A computed nanobody interface on a DUF4440 domain-containing protein, replacement by replacement

The target is a DUF4440 domain-containing protein from Bacillales, and the site in question mixes two kinds of chemistry. Target residues Phe37, Phe48, Ala53, Met57 and Leu99 offer a greasy surface, while Asp39, Arg97, Arg124 and Arg126 place charges of both signs close by. A binder has to cover the first without leaving the second unpaired. The binder here is a nanobody, a single antibody domain that makes contact mainly through three loops, CDR1 to CDR3. Structures and outcomes alike are computed, not measured: each verdict on binding rests on how a structure prediction model rated the interface. Both chains are numbered sequentially, not by an antibody scheme.

Target sequence: MNFERTHDAFIKDWQEAMHSGDTTKLENMTDDYTVVFYDENVLEPATFTKAEAIAGMRSSAADLKGMKKRFDDRVISMKTETRAVVFYRMHIIHEGRSLAELFTIEHWTEEEGQWLLAAEIQQRVR

Starting nanobody, the first parent sequence: DVQLQESGGGLVQAGGSLRLSCAASGSIKLFFNVGWWRQAPGKEREFVARIIIGGLIDLADSVKGRFTISIDSAENTLALQMNRLKPEDTAVYYCFADLIRDYWGQGTQVTVSS

Modelled complex:
Amino acid sequence: MNFERTHDAFIKDWQEAMHSGDTTKLENMTDDYTVVFYDENVLEPATFTKAEAIAGMRSSAADLKGMKKRFDDRVISMKTETRAVVFYRMHIIHEGRSLAELFTIEHWTEEEGQWLLAAEIQQRVR
Amino acid sequence: DVQLQESGGGLVQAGGSLRLSCAASGSIKLFFNVGWWRQAPGKEREFVARIIIGGLIDLADSVKGRFTISIDSAENTLALQMNRLKPEDTAVYYCFADLIRDYWGQGTQVTVSS
Repeated sequence: MNFERTHDAFIKDWQEAMHSGDTTKLENMTDDYTVVFYDENVLEPATFTKAEAIAGMRSSAADLKGMKKRFDDRVISMKTETRAVVFYRMHIIHEGRSLAELFTIEHWTEEEGQWLLAAEIQQRVR
Repeated sequence: DVQLQESGGGLVQAGGSLRLSCAASGSIKLFFNVGWWRQAPGKEREFVARIIIGGLIDLADSVKGRFTISIDSAENTLALQMNRLKPEDTAVYYCFADLIRDYWGQGTQVTVSS
């Protein structure tokens, strides 16, 4: 399955980015990409555009360099040959400790032979 | 255990500026959320601004374009720069940090006169 291999590489690219501070390989998103962040401490969810998400990724990789992401319980659901949904629990790890846990839903679409991240939902669970 | 202490509140004329600071006993950039809430007399506490650990800045609609939030890593402080203040901004402002549990400061009074 080409998509599962693509997503394995995406996870690996996250670990590389957290080490190097360079998020370029992660920035393959559709033009209308959004991420919605849910957190019980704030009444309204926070919604970010592609440009805002890329800026946040770059800032995060630079500021949190040396931290790790652990992706647990991943499920890949192929909706069509060109659309996939991925679920996982993601931990942000610093010095062996989990600082946060997020339940993540990713929507992916294939355009012109390339898989692009089209939308993301993140729910803080810890 | 995390201790948070706000400073920088006071009286200011409408249209003026104030800068709030929050000092933390732990490394502030490692908190999942760090930000500001405010409470006016007789009202519920309301969200003002936060930085999410991924570097994402989230501002309440009522302060967008007027308030700026930032972390000074060298001083380990969270700042809220408040410009073009309005009487409606009058409130006690609370520093907030979120890691394993919620941590709140004691609050600093901001009063904006007409």

Trial 1 makes two replacements in the binder, Phe32 to Met in CDR1 and Ile57 to Thr in CDR2. Phe32 packs against target residues Phe37, Leu102 and Arg124; Ile57 only grazes Phe48. The double variant far underperforms the parent sequence in silico. The model finds no reliable placement for it, so its new contacts can't be read. Losing the aromatic ring at 32 may contribute, but the pair can't be separated.

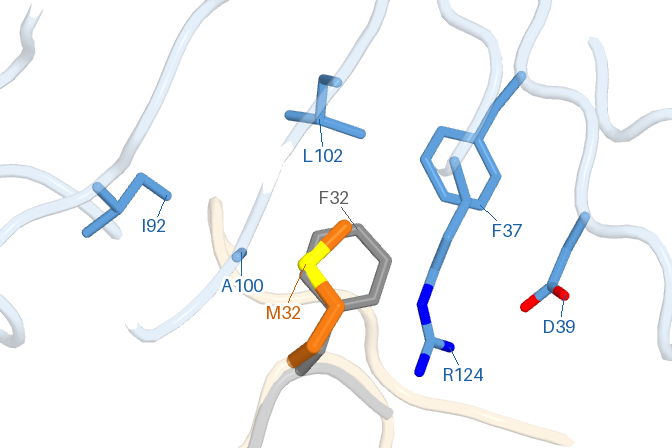
Binder Phe32 to Met, with the old side chain in gray, the new one in orange and target residues, including Phe37, Leu102 and Arg124, in blue. Here and below, any dashes link polar atoms that lie close in one sampled model; a bond that most other predictions lack is treated as absent in the text.

Trial 2 returns to Phe32 alone and makes it Asn, setting a small polar side chain where the ring meets Phe37, Leu102 and Arg124. This variant also underperforms in silico, and its predicted pose is too uncertain to interpret. Asn probably covers the greasy part of this patch poorly.

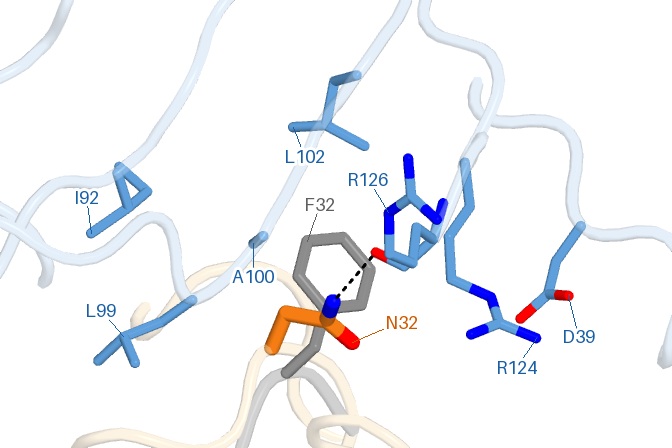
Binder Phe32 to Asn, shown near target residues Leu102, Arg124 and Arg126.

Trial 3 moves to CDR3, with Asp98 to Ser. Asp98 has a mixed position: it forms a salt bridge with the target's Arg124 and a hydrogen bond with Asn41, yet sits near the like-charged Asp39. The Ser variant underperforms the parent sequence in silico, again without a dependable pose. A likely reason is that Ser has no charge to offer Arg124.

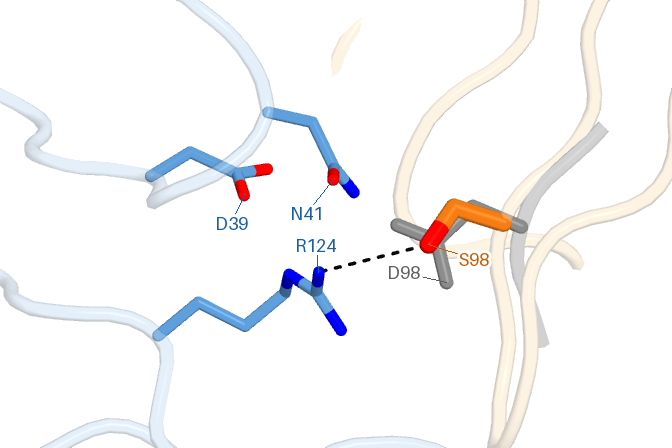
Binder Asp98 to Ser, shown with target residues Asp39, Asn41 and Arg124.

Trial 4 pairs Asp98 to Gly with Asp58 to Tyr in CDR2, where Asp58 packs against the target's Ala46. The pair far underperforms in silico, and the model can't place it with any certainty. Gly removes the whole side chain that meets Arg124, which may hurt, but the bulky Tyr58 could be equally at fault.

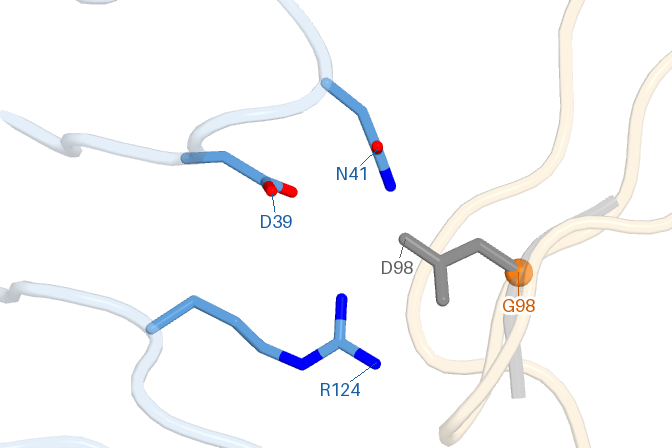
Binder Asp98 to Gly, laid onto the earlier design's pose, with target residues Asp39, Asn41 and Arg124.

Trial 5 replaces Asp98 with Asn and, two residues on, Ile100 with Ser. Ile100 has no lasting contact with the target. This variant outperforms the parent sequence in silico and becomes the new parent. The contacts don't explain why: Asn98 sits only loosely near Asn41 and Arg124, Ser100 still touches nothing consistently, and the binder's Asp102 loses its hydrogen bond to Asn41. Nor can the gain be assigned to either replacement.

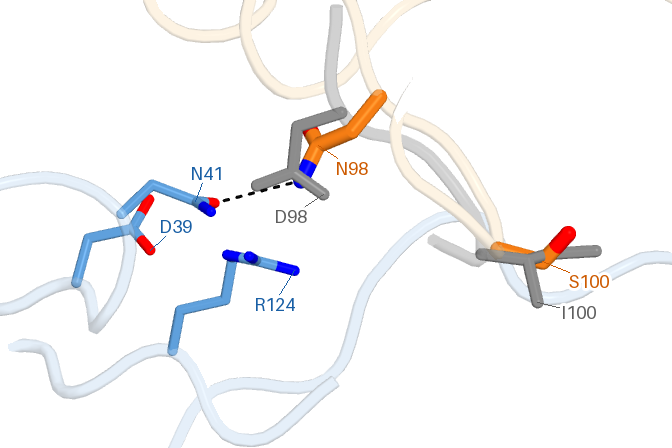
Binder Asp98 to Asn and Ile100 to Ser, shown with target residues Asp39, Asn41 and Arg124.

Trial 6 is Leu56 to Phe in CDR2. In the parent sequence, Leu56 packs against the target's Phe48. Phe56 outperforms it in silico and is carried forward. The ring reaches Phe37, Phe48, Ala53, Gly56 and Met57; nearby, Ile53 adds packing on Phe37 and a hydrogen bond from its backbone to Ser60, and Asp102 regains its bond to Asn41. The larger aromatic side chain probably covers more of this greasy surface.

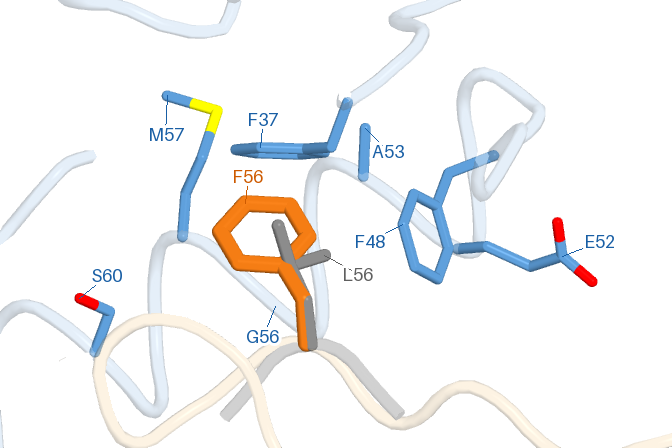
Binder Leu56 to Phe, shown among target residues Phe37, Phe48, Ala53 and Met57.

Trial 7 changes that new Phe56 to Thr, together with Asp58 to Ile beside Ala46. The result far underperforms the parent sequence in silico, with no trustworthy pose. Thr is too small to replace the ring's broad contact, a plausible cause, although Ile58 may share the blame.

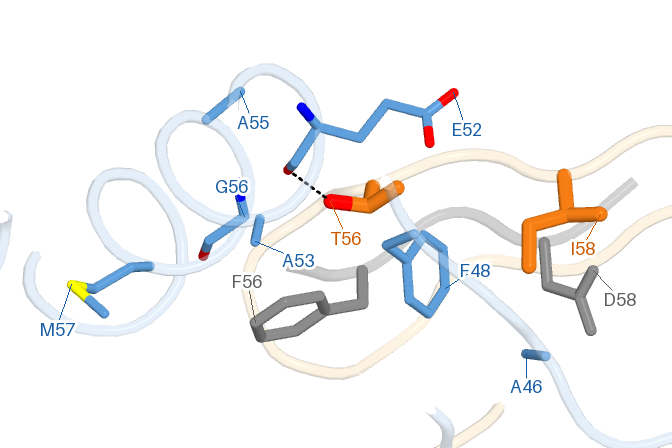
Binder Phe56 to Thr and Asp58 to Ile, shown near target residues Ala46, Phe48, Ala53 and Met57.

Trial 8 tests Arg50 to Tyr at the start of CDR2. Arg50 forms a salt bridge with the target's Asp39 and packs against Val42. The Tyr variant far underperforms in silico, and the model no longer settles on a clear arrangement. Tyr is aromatic but uncharged, so Asp39 likely loses its ionic partner.

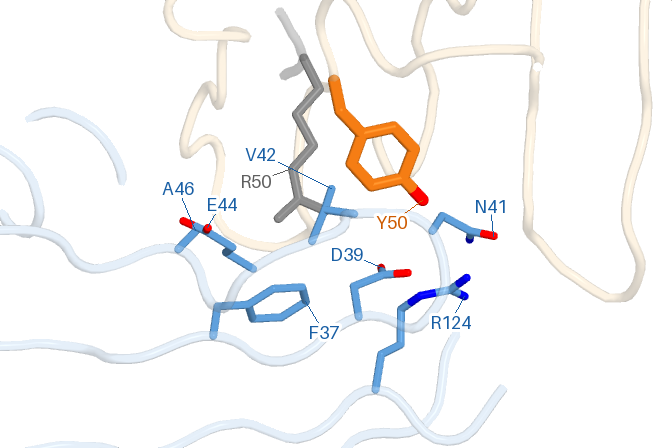
Binder Arg50 to Tyr, shown with target residues Asp39, Val42 and Glu44.

Trial 9 is Lys29 to Ser in CDR1, at the edge of the interface, where Lys29 comes only loosely near Asp63 and Leu64. Ser29 outperforms Lys29 in silico, and the replacement is kept. Yet it makes only similarly loose contacts, now including Met67, while the binder's Phe96 stops packing on Asn41. Nothing in these contacts accounts for the gain.

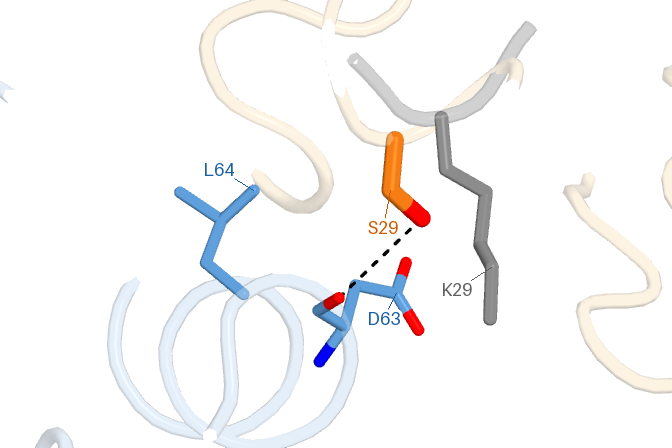
Binder Lys29 to Ser, shown with target residues Asp63 and Leu64.

Trial 10 combines Phe32 to Tyr with Asn98 back to Asp. In the current parent sequence, Phe32 packs on Asp39, Leu102 and Arg124, and Asn98 hydrogen-bonds to Arg124. The pair outperforms the parent in silico, and both replacements are carried forward. Tyr32 packs on Ala100, Leu102 and Arg124, while Asp98 recovers its salt bridge with Arg124 and its bond to Asn41, again near Asp39. The restored ionic pair may help, but the two effects remain entangled.

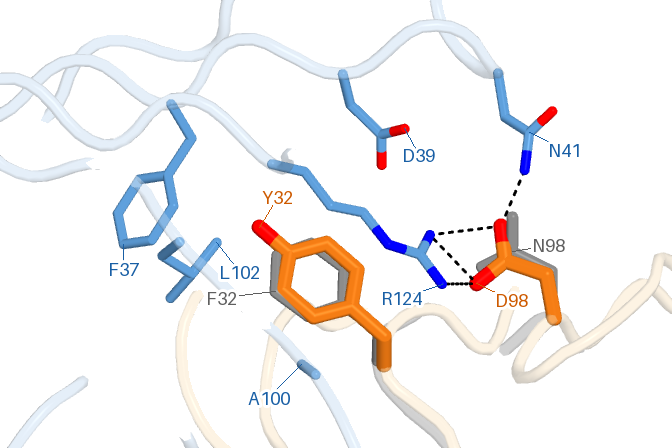
Binder Phe32 to Tyr and Asn98 to Asp, shown with target residues Asp39, Asn41, Leu102 and Arg124.

Trial 11 replaces Phe56 with Met and the binder's Leu99, in CDR3, with Tyr. Leu99 packs on the target's own Leu99 and hydrogen-bonds through its backbone to Arg124. This pair far underperforms in silico. Met56 keeps only Phe37 and Phe48; Tyr99 packs on Arg97 and Leu99 but loses the backbone bond. Met's narrower coverage is one likely cause, though not one that can be isolated here.

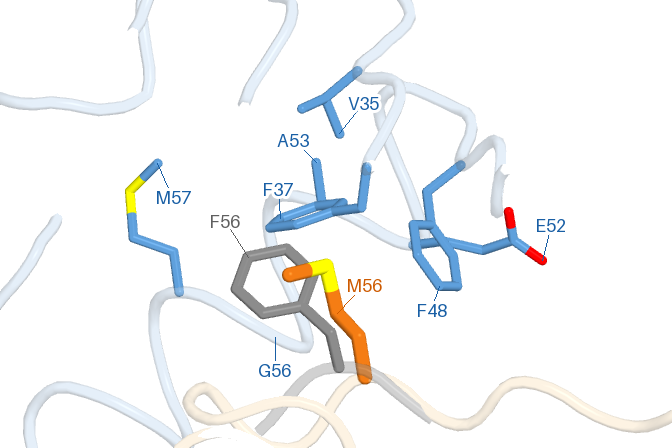
Binder Phe56 to Met, shown among target residues Phe37, Phe48, Ala53 and Met57.

Trial 12 changes Tyr32 to Gly and Gly55, in CDR2, to Ser. Tyr32 packs on Ala100, Leu102 and Arg124; Gly55 lies lightly against Gly56, Ser59 and Ser60. The double variant far underperforms the parent sequence in silico, and its pose can't be trusted. Gly32 has no side chain to cover the patch, but Ser55 may matter too.

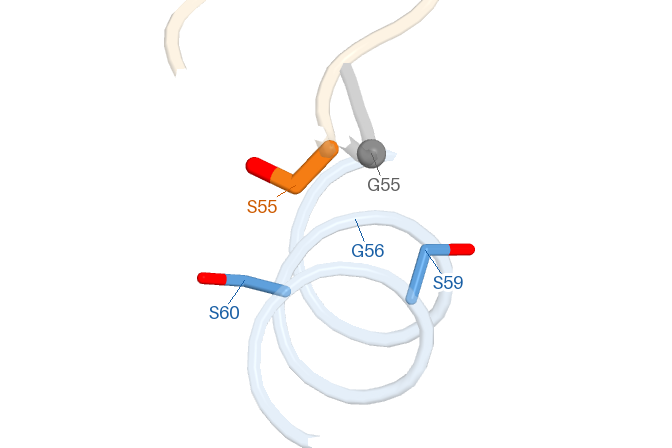
Binder Gly55 to Ser, shown with target residues Gly56, Ser59 and Ser60.

Trial 13 examines the same glycine alone, as Gly55 to Asn. This single replacement far underperforms in silico. Asn55 does pack on Ser59 and Ser60, but neighboring Gly54 loses its backbone hydrogen bond to Ser59, and Phe56 loses Met57. The added bulk probably disturbs a close fit.

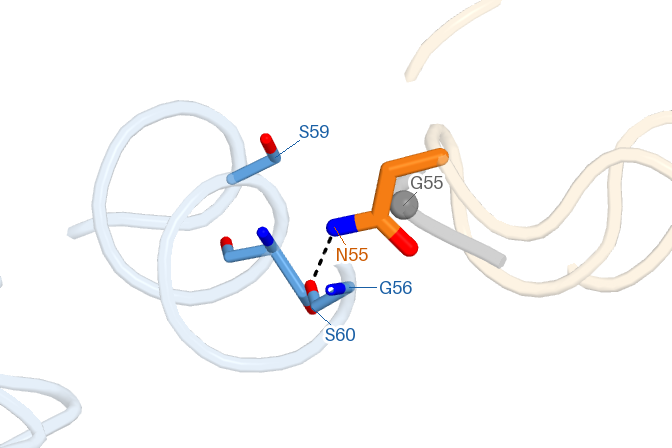
Binder Gly55 to Asn, shown with target residues Gly56, Ser59 and Ser60.

Trial 14 turns the binder's Leu99 into Asp, trading a greasy side chain that packs on the target's Leu99 for a charged one. The variant outperforms the parent sequence in silico and replaces it. Asp99 forms a salt bridge with Arg97, still packs on Leu99, and hydrogen-bonds through its backbone to Arg124 and Arg126. Ser100 adds a backbone bond to Arg126, although Leu30 gives up its packing on the target's Leu99. A negative charge plausibly suits this arginine-rich edge.

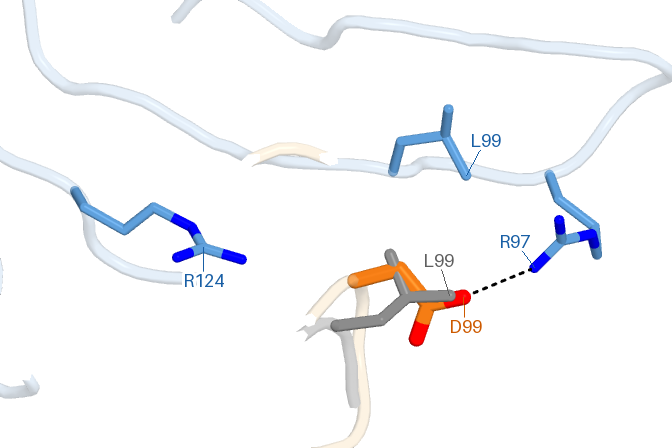
Binder Leu99 to Asp, shown with target residues Arg97, Leu99 and Arg124.

Trial 15 cuts Phe56 down to Ala, with no second replacement. It underperforms in silico. Ala56 touches only Phe48, out of the five target residues the ring covers, and Ile53 loses its backbone bond to Ser60 and its packing on Leu64. Lost greasy contact is the likeliest reason.

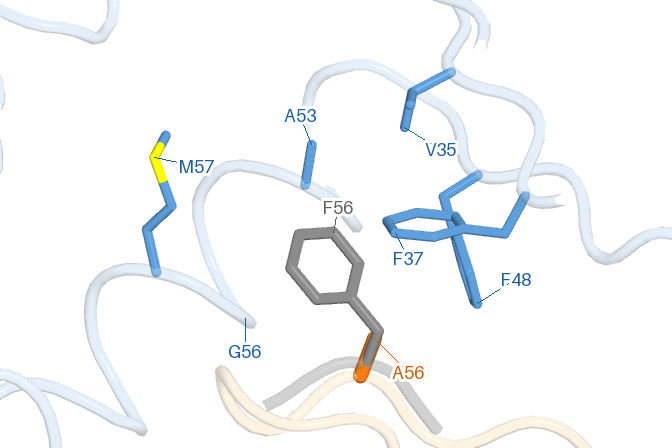
Binder Phe56 to Ala, shown among target residues Phe37, Phe48, Ala53 and Met57.

Trial 16 is Tyr32 to Lys, at a position that now packs on Ile92, Ala100, Leu102 and Arg124. Lys32 far underperforms the parent sequence in silico. It lies near Arg124 and Arg126, and the whole pose shifts, costing Phe47 and Arg50 their packing on Val42. Repulsion between like charges is a reasonable explanation.

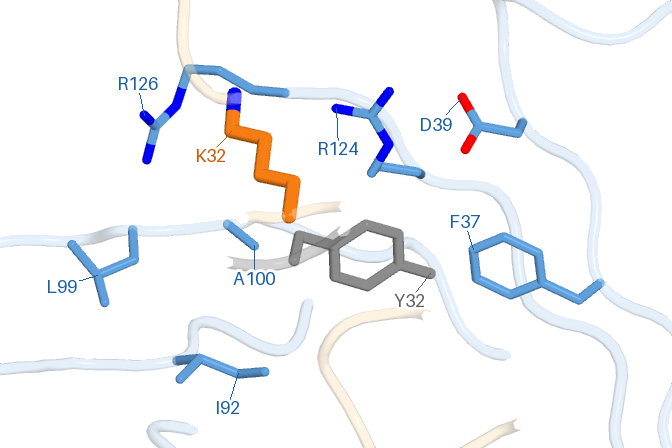
Binder Tyr32 to Lys, shown with target residues Ile92, Ala100, Arg124 and Arg126.

Trial 17 joins Arg50 to Leu with Ile57 to Val. Arg50 still holds its salt bridge with Asp39, and Ile57 still grazes Phe48. The pair far underperforms in silico, with no dependable pose. Leu can't form an ionic pair with Asp39, which probably matters more than the modest trim at 57, though the two weren't tested apart.

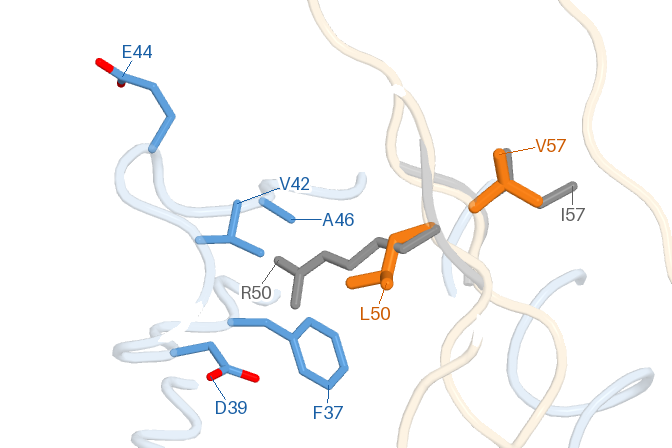
Binder Arg50 to Leu and Ile57 to Val, laid onto the earlier design's pose, with target residues Asp39, Val42 and Ala46.

The best design overall is therefore the parent sequence set in trial 14. It differs from the start by Lys29 to Ser, Phe32 to Tyr, Leu56 to Phe, Leu99 to Asp and Ile100 to Ser, and it far outperforms the starting nanobody in silico.

Final nanobody: DVQLQESGGGLVQAGGSLRLSCAASGSISLFYNVGWWRQAPGKEREFVARIIIGGFIDLADSVKGRFTISIDSAENTLALQMNRLKPEDTAVYYCFADDSRDYWGQGTQVTVSS

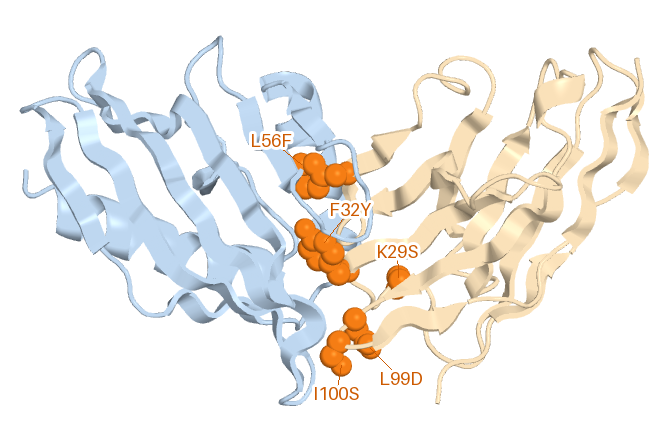
The whole final complex, with the target in pale blue, the binder in pale orange and the side chains that differ from the start as orange spheres.

What this target wants, as far as the predictions favor anything, is a greasy center framed by well-placed charges. Position 56 carries the center: Phe is favored over Leu, and Ala alone falls short; Thr and Met also fail, but only in company. Position 32 favors an aromatic ring: Asn and Lys do worse alone, while Tyr's advantage over Phe was seen only alongside Asp98. Position 50 favors Arg, facing Asp39; Tyr does far worse there, and Leu does so in a pair. In CDR3, Asp99 suits Arg97, and Asp98 is favored opposite Arg124, although Asn98 was accepted together with Ser100. Gly55 is best left alone, since Asn there is heavily penalized. The predictions advise against shrinking the ring at 56, putting positive charge at 32 beside the arginines, or removing it at 50. The benefit of Ser29 remains unexplained, and the roles of positions 57, 58 and 100 remain unresolved, because they were changed only in pairs. Whether the final nanobody binds at all is still unknown.